Substitutions in a nanobody against a bacterial nuclease-like domain

The target is a bacterial Phage-Barnase-EndoU-ColicinE5/D-RelE like nuclease 3 domain-containing protein.

Target sequence: MLVAKSVNGILIRITEERLNHVYTGHPEMKGCENLIVETIETSDLVLEGDYGALFAVKKYEKTPVSENKYLVVVYKESSNDGFLITSYFTRRYAKWRKVLWQR

Starting nanobody, numbered sequentially along the chain: QVQLVESGGGVVQPGRSLRLSCAASGFTSYDYIDGWYRQAPGKQRELVAYIFSDGSYTRYADSVKGRFTISRDNSKNTMYLQMNSLKPEDTAVYYCARGGFVSSYKDYWGQGTQVTVSS

A model of the two together, with the target as the first chain:
């Protein structure tokens, strides 16, 4: 199990079960768990998602899919802890969503 | 092209059970969250329960916890709400909704199904 500290100072659990979910739907994420941690800890921005989820977004110059420069990490926080929901590389992120935090 | 359709509503006596279904069609996303909402006359729509697309995570409103169970059958693209020990205050129109993480720019809603609990 990996742990990342969010921009709000909350420890986010990254379980093997969640990583397997990510790899099943987003095969390009295999071997990218260190980037998931990095994106949570040093986000470019954090967006408000559905049902209280958070989107940590970070731009990378080199990615497994050359057009997809943004890593999005979807996670939840409670007052004391949090957990990974999913993650993927994308060309565009949902810019219409509310920005909760920005570097 | 995308569609959510609720079914299973009806009129029941207090203490009885109902099972609502929400059939999804036309969606292509891998990651999403489905939820049940309800709206009683004169009240704001409230979240009842939600479930992740793979069924791995569920949450409930305090008012229904222990009585209602959300589940899904991905082979049928269908989400369910099992409502046990129904009370008059559960009377509402129940809606299913889908929110996406990856490709959705807005929530999608069904048409609603009426649940009436009367003594």
């Amino acid at each position: 199990m990996l742990v990342a500290k969010s921009v709000n100072g909350i420890l986010i659990r990254i379980t093997e079960e969640r990583l397997n979910h990510v790899y099943t739907g987003h095969p390009e994420m295999k071997g990218c768990e260190n980037l998931i941690v990095e994106t949570i800890e040093t986000s470019d921005l954090v967006l408000e998602g559905d049902y209280g989820a958070l989107f940590a977004v970070k731009k990378y110059e080199k990615t497994p899919v050359s057009e997809n420069k943004y890593l999005v990490v979807v996670y939840k926080e409670s007052s004391n802890d949090g957990f990974l929901i999913t993650s993927y590389f994308t060309r565009r992120y949902a810019k219409w969503r509310k920005v909760l935090w920005q570097r | 092209q995308v569609q959510l359709v609720e079914s299973g509503g009806g009129v029941v006596q207090p203490g009885r059970s109902l099972r609502l279904s929400c059939a999804a069609s036309g969606f292509t996303s891998y990651d999403y969250i489905d939820g049940w909402y309800r709206q009683a006359p004169g009240k704001q729509r409230e979240l009842v329960a939600y479930i992740f697309s793979d069924g791995s995570y569920t949450r409930y409103a305090d008012s229904v916890k222990g009585r209602f169970t959300i589940s899904r059958d991905n082979s049928k693209n269908t989400m369910y709400l099992q409502m046990n020990s129904l009370k008059p205050e559960d009377t509402a129109v129940y809606y299913c909704a889908r929110g996406g993480f990856v490709s959705s720019y807005k929530d999608y809603w069904g048409q609603g199904t009426q649940v009436t609990v009367s003594s």

Nothing here is measured in the lab: both the structures and the effects on binding are computed.

1. The I33N, Y57D, V102W, Y105V variant is predicted to lose much of its affinity. In the starting binder, Ile33 rests against target Tyr51, Tyr57 against target Lys76 and Phe83, and Tyr105 against target Trp96, while Val102 grazes target Tyr88. The variant cannot be placed reliably on the target, so its contacts are unknown. Shrinking or polarizing three packing side chains is a plausible cause. The starting sequence remains the working design.

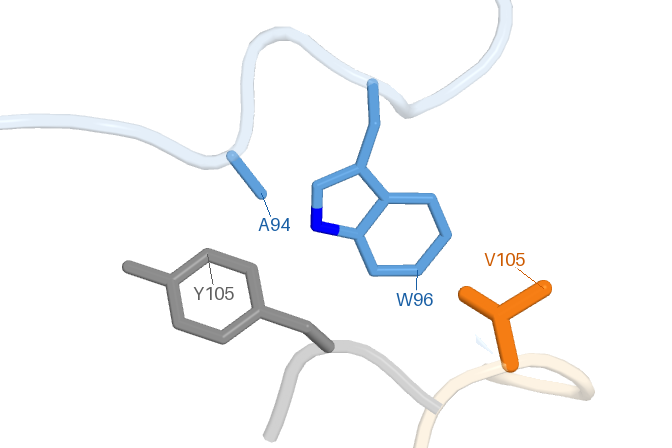
Y105V laid onto the earlier pose near target Ala94 and Trp96, with the old side chain gray, the new one orange and target residues blue. Each close-up shows one of several predicted models, with close polar atoms joined by dashes; the text counts only contacts that most of the models share.

2. The Y50F, V102H pair is expected to leave this binder far less able to bind the target. Binder Tyr50 lies against target Tyr51 and hydrogen bonds to target Lys76. Phenylalanine keeps the ring but lacks the hydroxyl for that bond. With no dependable model of the complex, that loss cannot be separated from the effect of the bulkier His102.

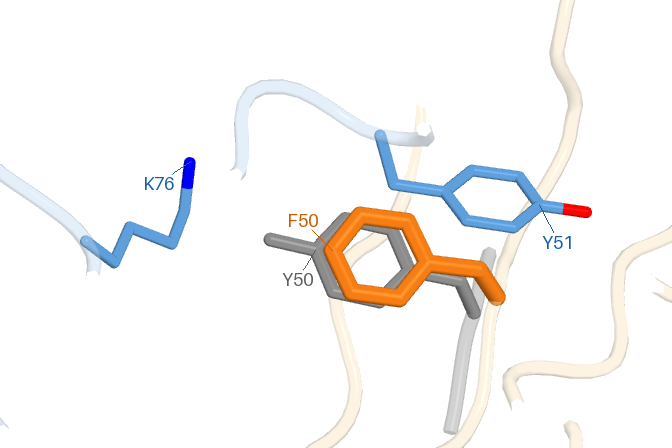
Y50F with target Tyr51 and Lys76.

3. Carrying D31T, D34K, F52K and Y105H, the binder is predicted to attach much less firmly. Its Asp31 hydrogen bonds to target His21, His26 and Thr86, and its Phe52 covers target Phe83 and Ile85. No clear binding mode emerges for the variant. Removing the carboxylate and putting a charge on a hydrophobic patch both look costly, though the substitutions near target Tyr51 and Trp96 may contribute.

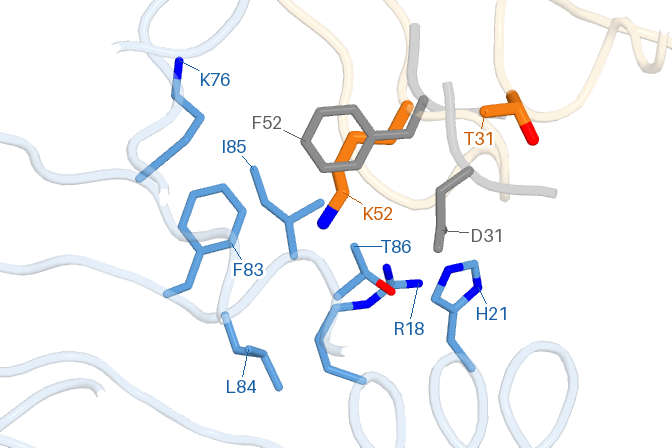
D31T and F52K laid onto the earlier pose, with target Arg18, His21, Lys76, Phe83, Ile85 and Thr86.

4. Once Y30K, I33L, D54S and V102S are introduced, the nanobody is modelled as a much weaker binder. Binder Tyr30 and Asp54 both hydrogen bond to His21 on a target helix, and Asp54 forms a salt bridge with target Arg18, despite sitting near target Glu17. Serine cannot replace that charge pairing, but four substitutions and no trustworthy structure leave the cause open.

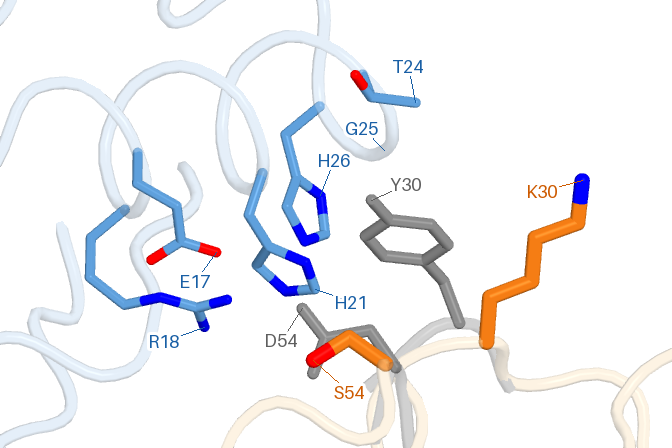
Y30K and D54S laid onto the earlier pose, with target Glu17, Arg18, His21, Thr24, Gly25 and His26.

5. Introducing F52V and S104K sharply lowers the predicted affinity. The variant finds no convincing position on the target. Valine probably covers less of target Phe83 and Ile85 than the Phe52 ring does. Binder Ser104 only brushes target Trp96 and Arg97, but a lysine there could bring two positive charges together.

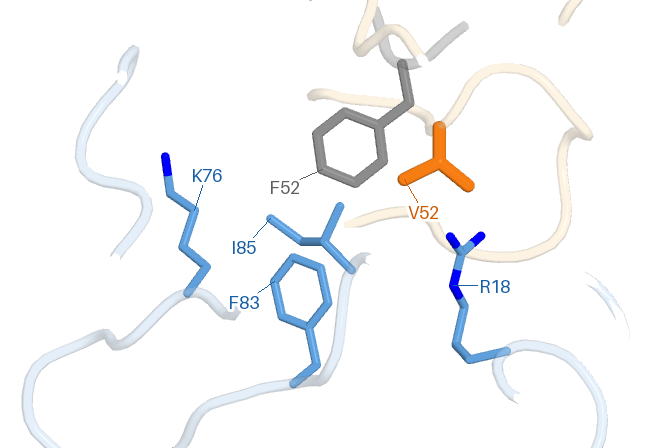
F52V with target Arg18, Lys76, Phe83 and Ile85.

6. If you make Y30S, D31E, F52Y and G99F, computed binding goes down steeply. The new contacts are too uncertain to read. Even the conservative swaps carry risks: glutamate may overshoot the hydrogen bond partners of binder Asp31, and Tyr52 adds a hydroxyl at a nonpolar contact. Binder Gly99, just touching target Asp50 and Tyr51, may also have no room for a ring.

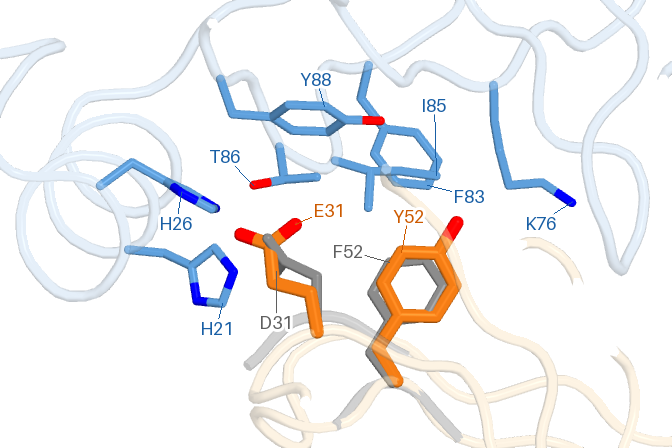
F52Y and D31E laid onto the earlier pose, with target His21, His26, Lys76, Phe83, Ile85, Thr86 and Tyr88.

7. The Y30I, I33V, G99K, V102S variant is expected to lose a great deal of affinity. Isoleucine cannot make the side-chain hydrogen bonds that binder Tyr30 offers target His21, valine gives target Tyr51 less surface than Ile33, and lysine adds bulk at position 99. Without a reliable bound structure, these remain only possible explanations.

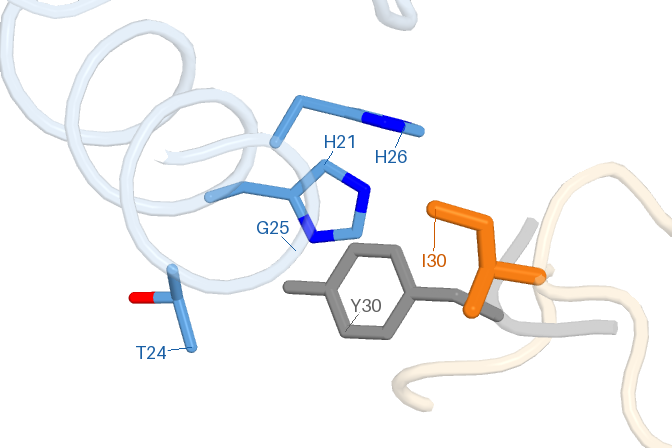
Y30I laid onto the earlier pose, with target His21, Thr24, Gly25 and His26.

8. The Y57G, Y105L pair is predicted to leave the nanobody far less able to bind. Glycine removes the whole side chain that lies across target Lys76 and Phe83, and it may loosen CDR2. Leucine replaces the ring that meets target Trp96. The complex is poorly defined, and either substitution could be responsible.

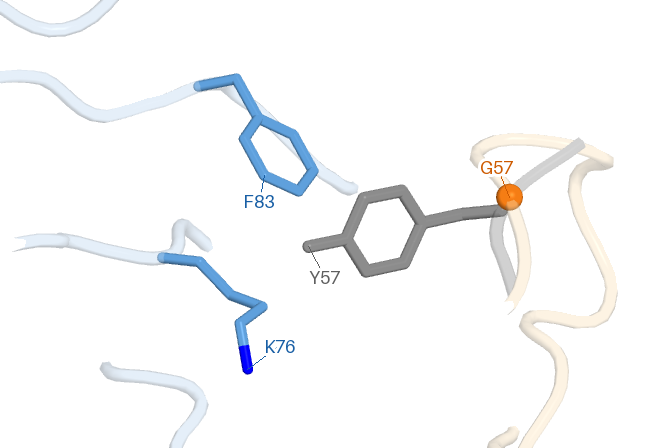
Y57G laid onto the earlier pose, with target Lys76 and Phe83.

9. Carrying S103A, the binder is expected to attach about as firmly as before. Neither serine nor alanine at this CDR3 position makes a lasting target contact, which fits the result. Elsewhere, binder Tyr30 picks up packing with target His26 and binder Tyr50 a hydrogen bond to the backbone of target Tyr51, without evident benefit. The working design is unchanged.

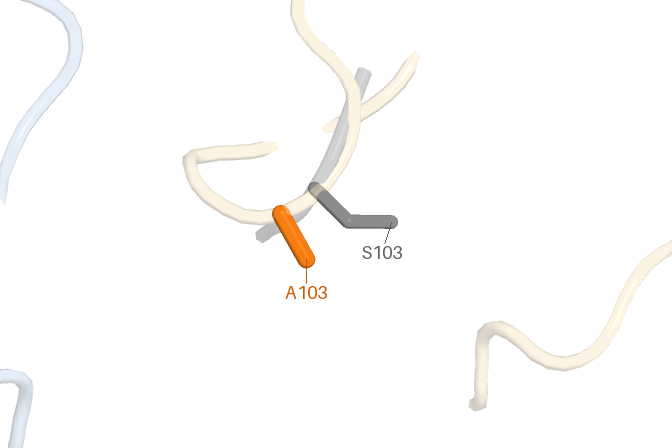
S103A, with no target residue close enough to be drawn.

10. Once I33L is introduced, the nanobody becomes a far weaker binder in the prediction. Ile33, in CDR1, is one of several binder side chains gathered around target Tyr51. Leucine has the same size and similar hydrophobicity, yet gives no credible complex. This single substitution suggests that the shape of isoleucine matters, either for fitting that ring or for supporting the binder's own loop.

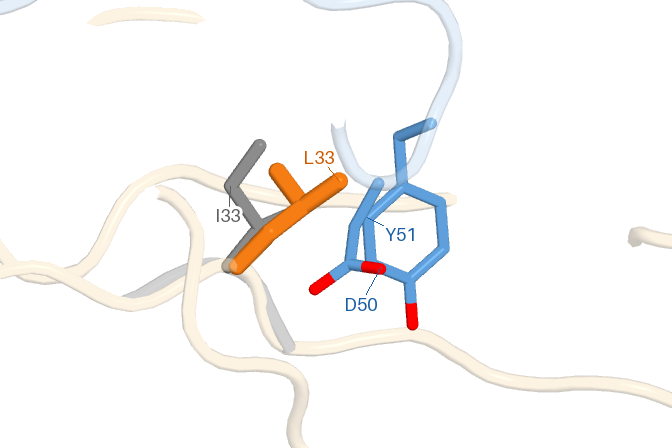
I33L laid onto the earlier pose, with target Asp50 and Tyr51.

11. Introducing Y30K and V102S greatly lowers the computed affinity. Binder Tyr30 lies along target His21, Thr24 and Gly25, where a flexible, charged lysine may be a poor match. Binder Val102 has only a glancing contact with target Tyr88 to lose. That makes Y30K the likelier cause, but it is not isolated, and the variant's placement is unresolved.

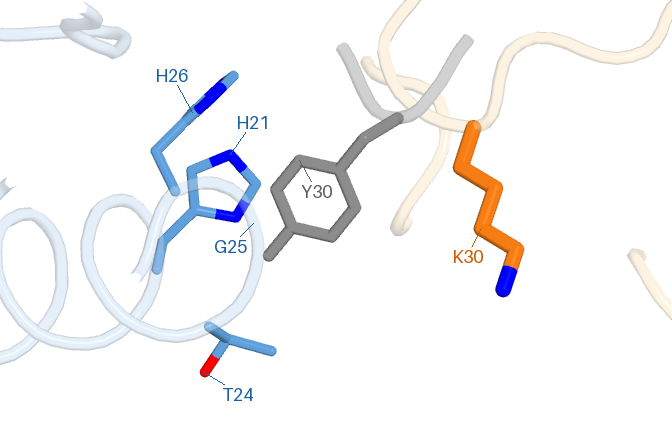
Y30K with target His21, Thr24, Gly25 and His26.

12. If you make Y30S, V102S, S103A and D107L, predicted binding goes up. Binder Asp107 sits near the like charge of target Asp50, whereas Leu107 packs against target Asp50 and Tyr51, plausibly trading repulsion for contact. Binder Ala103 now nestles against target Phe55 and Tyr93, with backbone hydrogen bonds to target Tyr88, Ala94 and Arg97. S103A alone does none of this, so its surroundings seem to matter, perhaps including the smaller Ser102, which itself touches the target only lightly. The backbone of binder Tyr105 also bonds to target Arg97, and binder Lys106 meets target Trp96. Against that, Ser30 gives up all the tyrosine's contacts, binder Asp54 stops packing against target His21, and binder Gly100 loses its bond to target Asp50. The four substitutions share the credit, and this becomes the working design.

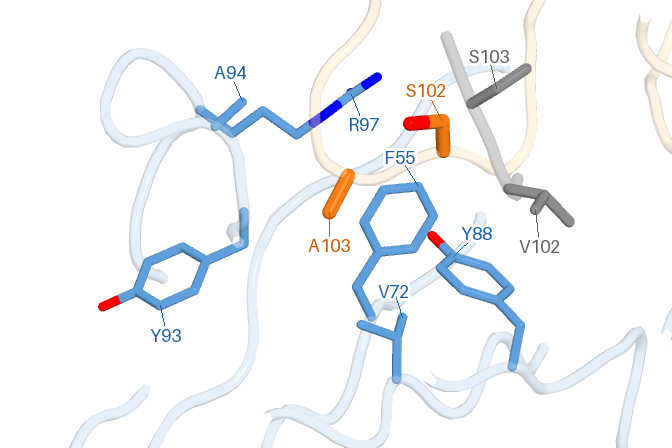
S103A and V102S, with the old binder laid onto the new pose beside target Phe55, Val72, Tyr88, Tyr93, Ala94 and Arg97.

13. The S29D, G99E, A103P, S104D variant is predicted to lose affinity heavily. It has no well-defined complex, but the chemistry suggests reasons. Proline lacks a backbone NH and could disrupt the hydrogen bonds of binder Ala103. Glu99 brings negative charge toward target Asp50, and Asp104 removes a hydroxyl where the serine bonds to the backbone of target Arg92.

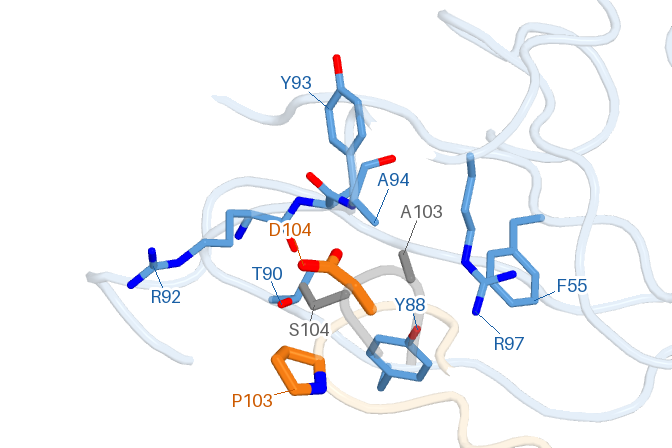
A103P and S104D laid onto the earlier pose, with target Phe55, Tyr88, Arg92, Tyr93, Ala94 and Arg97.

14. D34P is expected to leave this binder much less able to bind. Binder Asp34 hardly contacts target Tyr51, but its neighbors Ile33 and Gly35 hold that residue through packing and a backbone hydrogen bond. Proline may distort this stretch of backbone, although there is no reliable structure to confirm it.

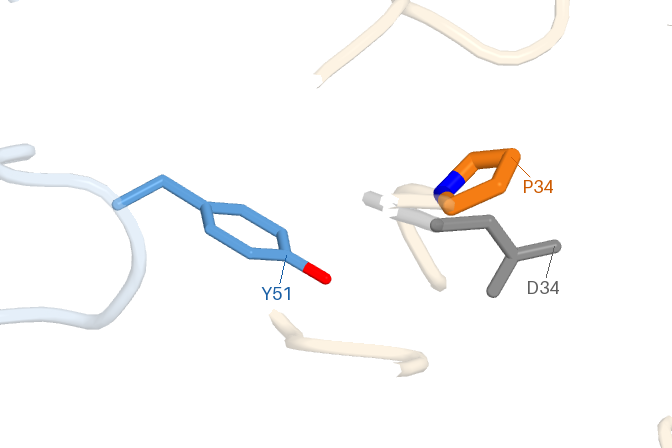
D34P with target Tyr51.

15. Carrying Y57L and R98M, the binder is modelled as attaching far less firmly. In the working design, Tyr57 leans on target Phe83, and Arg98 just reaches target Tyr51. Leucine may be a poor stand-in for a flat ring, or losing the arginine may unsettle the base of CDR3. The variant's pose is too uncertain to decide.

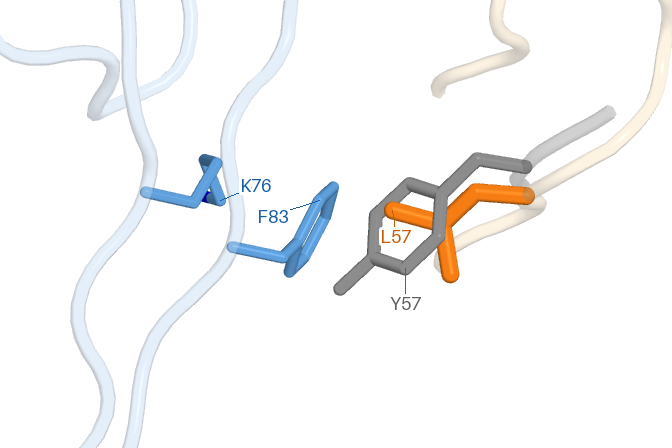
Y57L laid onto the earlier pose, with target Lys76 and Phe83.

16. Once S30Y is introduced, the nanobody is predicted to become a tighter binder. Ser30 has no persistent contact, while the restored tyrosine hydrogen bonds to both the side chain and backbone of target His21 and lies against target His21, Thr24 and Gly25. The longer side chain apparently spans a gap that serine cannot. Binder Phe101 also gains packing with target Phe55, while binder Ala103 loses its bond to target Tyr88. S30Y joins the working design.

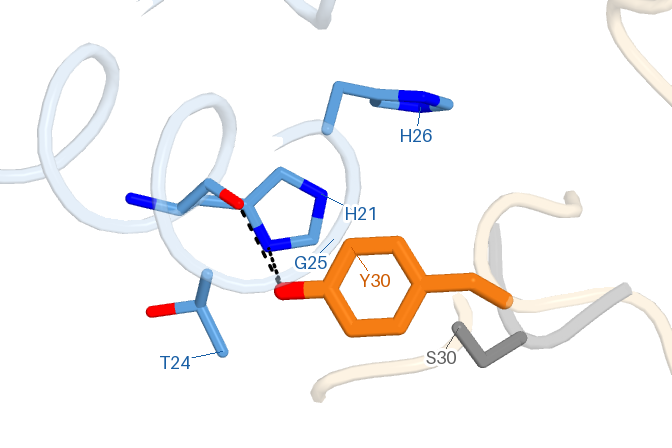
S30Y with target His21, Thr24, Gly25 and His26.

17. Introducing K106L lowers the expected affinity. Both lysine and leucine pack against target Trp96, so the contacts do not explain the difference. A lysine can lay its chain along an indole ring and add a cation–π attraction, but that is only a possibility here. The binder keeps Lys106.

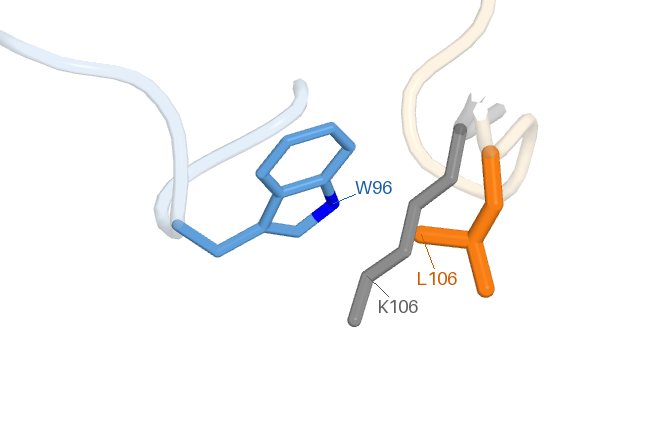
K106L with target Trp96.

18. If you make S29D and A103S, computed binding goes up. Binder position 29 has no stable target contact before or after. Ala103 packs against target Tyr93 and shares a backbone hydrogen bond with target Ala94, whereas Ser103 only skims target Ala94, Trp96 and Arg97. Binder Tyr30 gains a bond to the backbone of target Gly25, and binder Tyr105 loses its bond to target Arg97. These contacts do not readily explain the gain, and both substitutions enter the working design together.

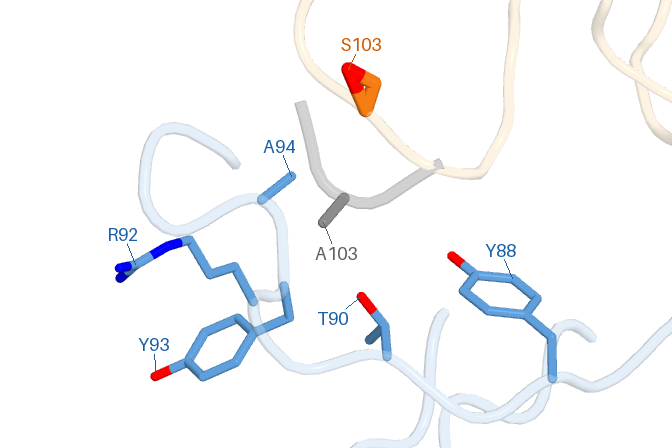
A103S with target Tyr88, Thr90, Arg92, Tyr93 and Ala94.

19. The D31I variant is predicted to suffer a large loss of affinity. Isoleucine packs against target His21 and Thr86 but cannot reproduce the hydrogen bonds of binder Asp31 to target His21, His26 and Thr86. Binder Tyr30 also loses its bonds to the target backbone, and binder Gly100 its bond to target Arg97, although binder Tyr105 regains one there. This polar site seems to need hydrogen bond partners more than nonpolar bulk, and Asp31 stays.

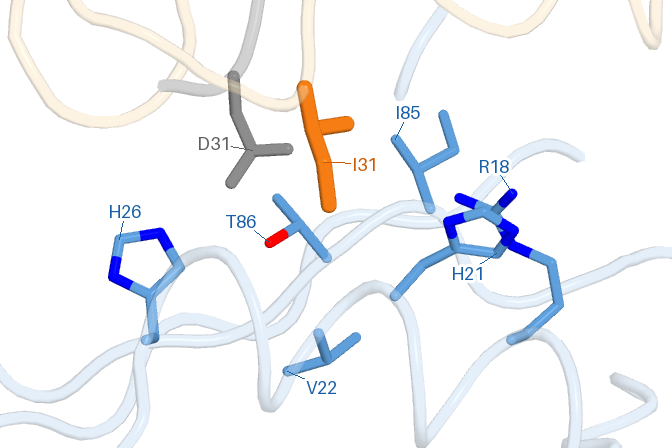
D31I with target Arg18, His21, Val22, His26, Ile85 and Thr86.

The best overall is design 18. It differs from the start by S29D, V102S and D107L and is predicted to bind far better, with a confidently modelled interface.

Final sequence: QVQLVESGGGVVQPGRSLRLSCAASGFTDYDYIDGWYRQAPGKQRELVAYIFSDGSYTRYADSVKGRFTISRDNSKNTMYLQMNSLKPEDTAVYYCARGGFSSSYKLYWGQGTQVTVSS

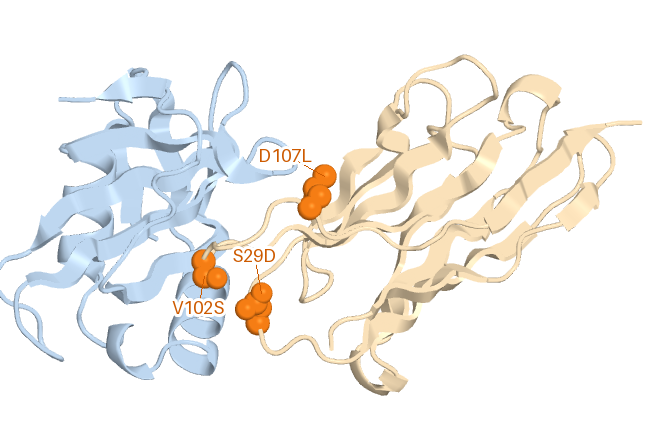
The whole final complex, with the target pale blue, the binder pale orange and the side chains that differ from the start as orange spheres.

The predictions favor a binder that surrounds target Tyr51 with hydrophobic and aromatic side chains: Ile33, Tyr37, Leu47, Tyr50 and Leu107, backed by hydrogen bonds from the binder backbone at Gly35 and Ala97. Around target Arg18, His21 and His26, they favor polar partners, namely a tyrosine at binder position 30, aspartates at 31 and 54, and a serine at 56. The target's hydrophobic strand residues Phe55, Val74, Phe83 and Ile85 are met by the rings of binder Phe52, Tyr57 and Phe101, while lysine is preferred to leucine at binder position 106, beside target Trp96.

The clearest things to avoid in the binder, each tested alone, are replacing Asp31 with a hydrophobic residue such as isoleucine, changing the branching of Ile33, and putting proline at 34. The combined substitutions argue more tentatively against removing the rings at 52 and 57, enlarging Gly99, or placing negative charge near target Asp50.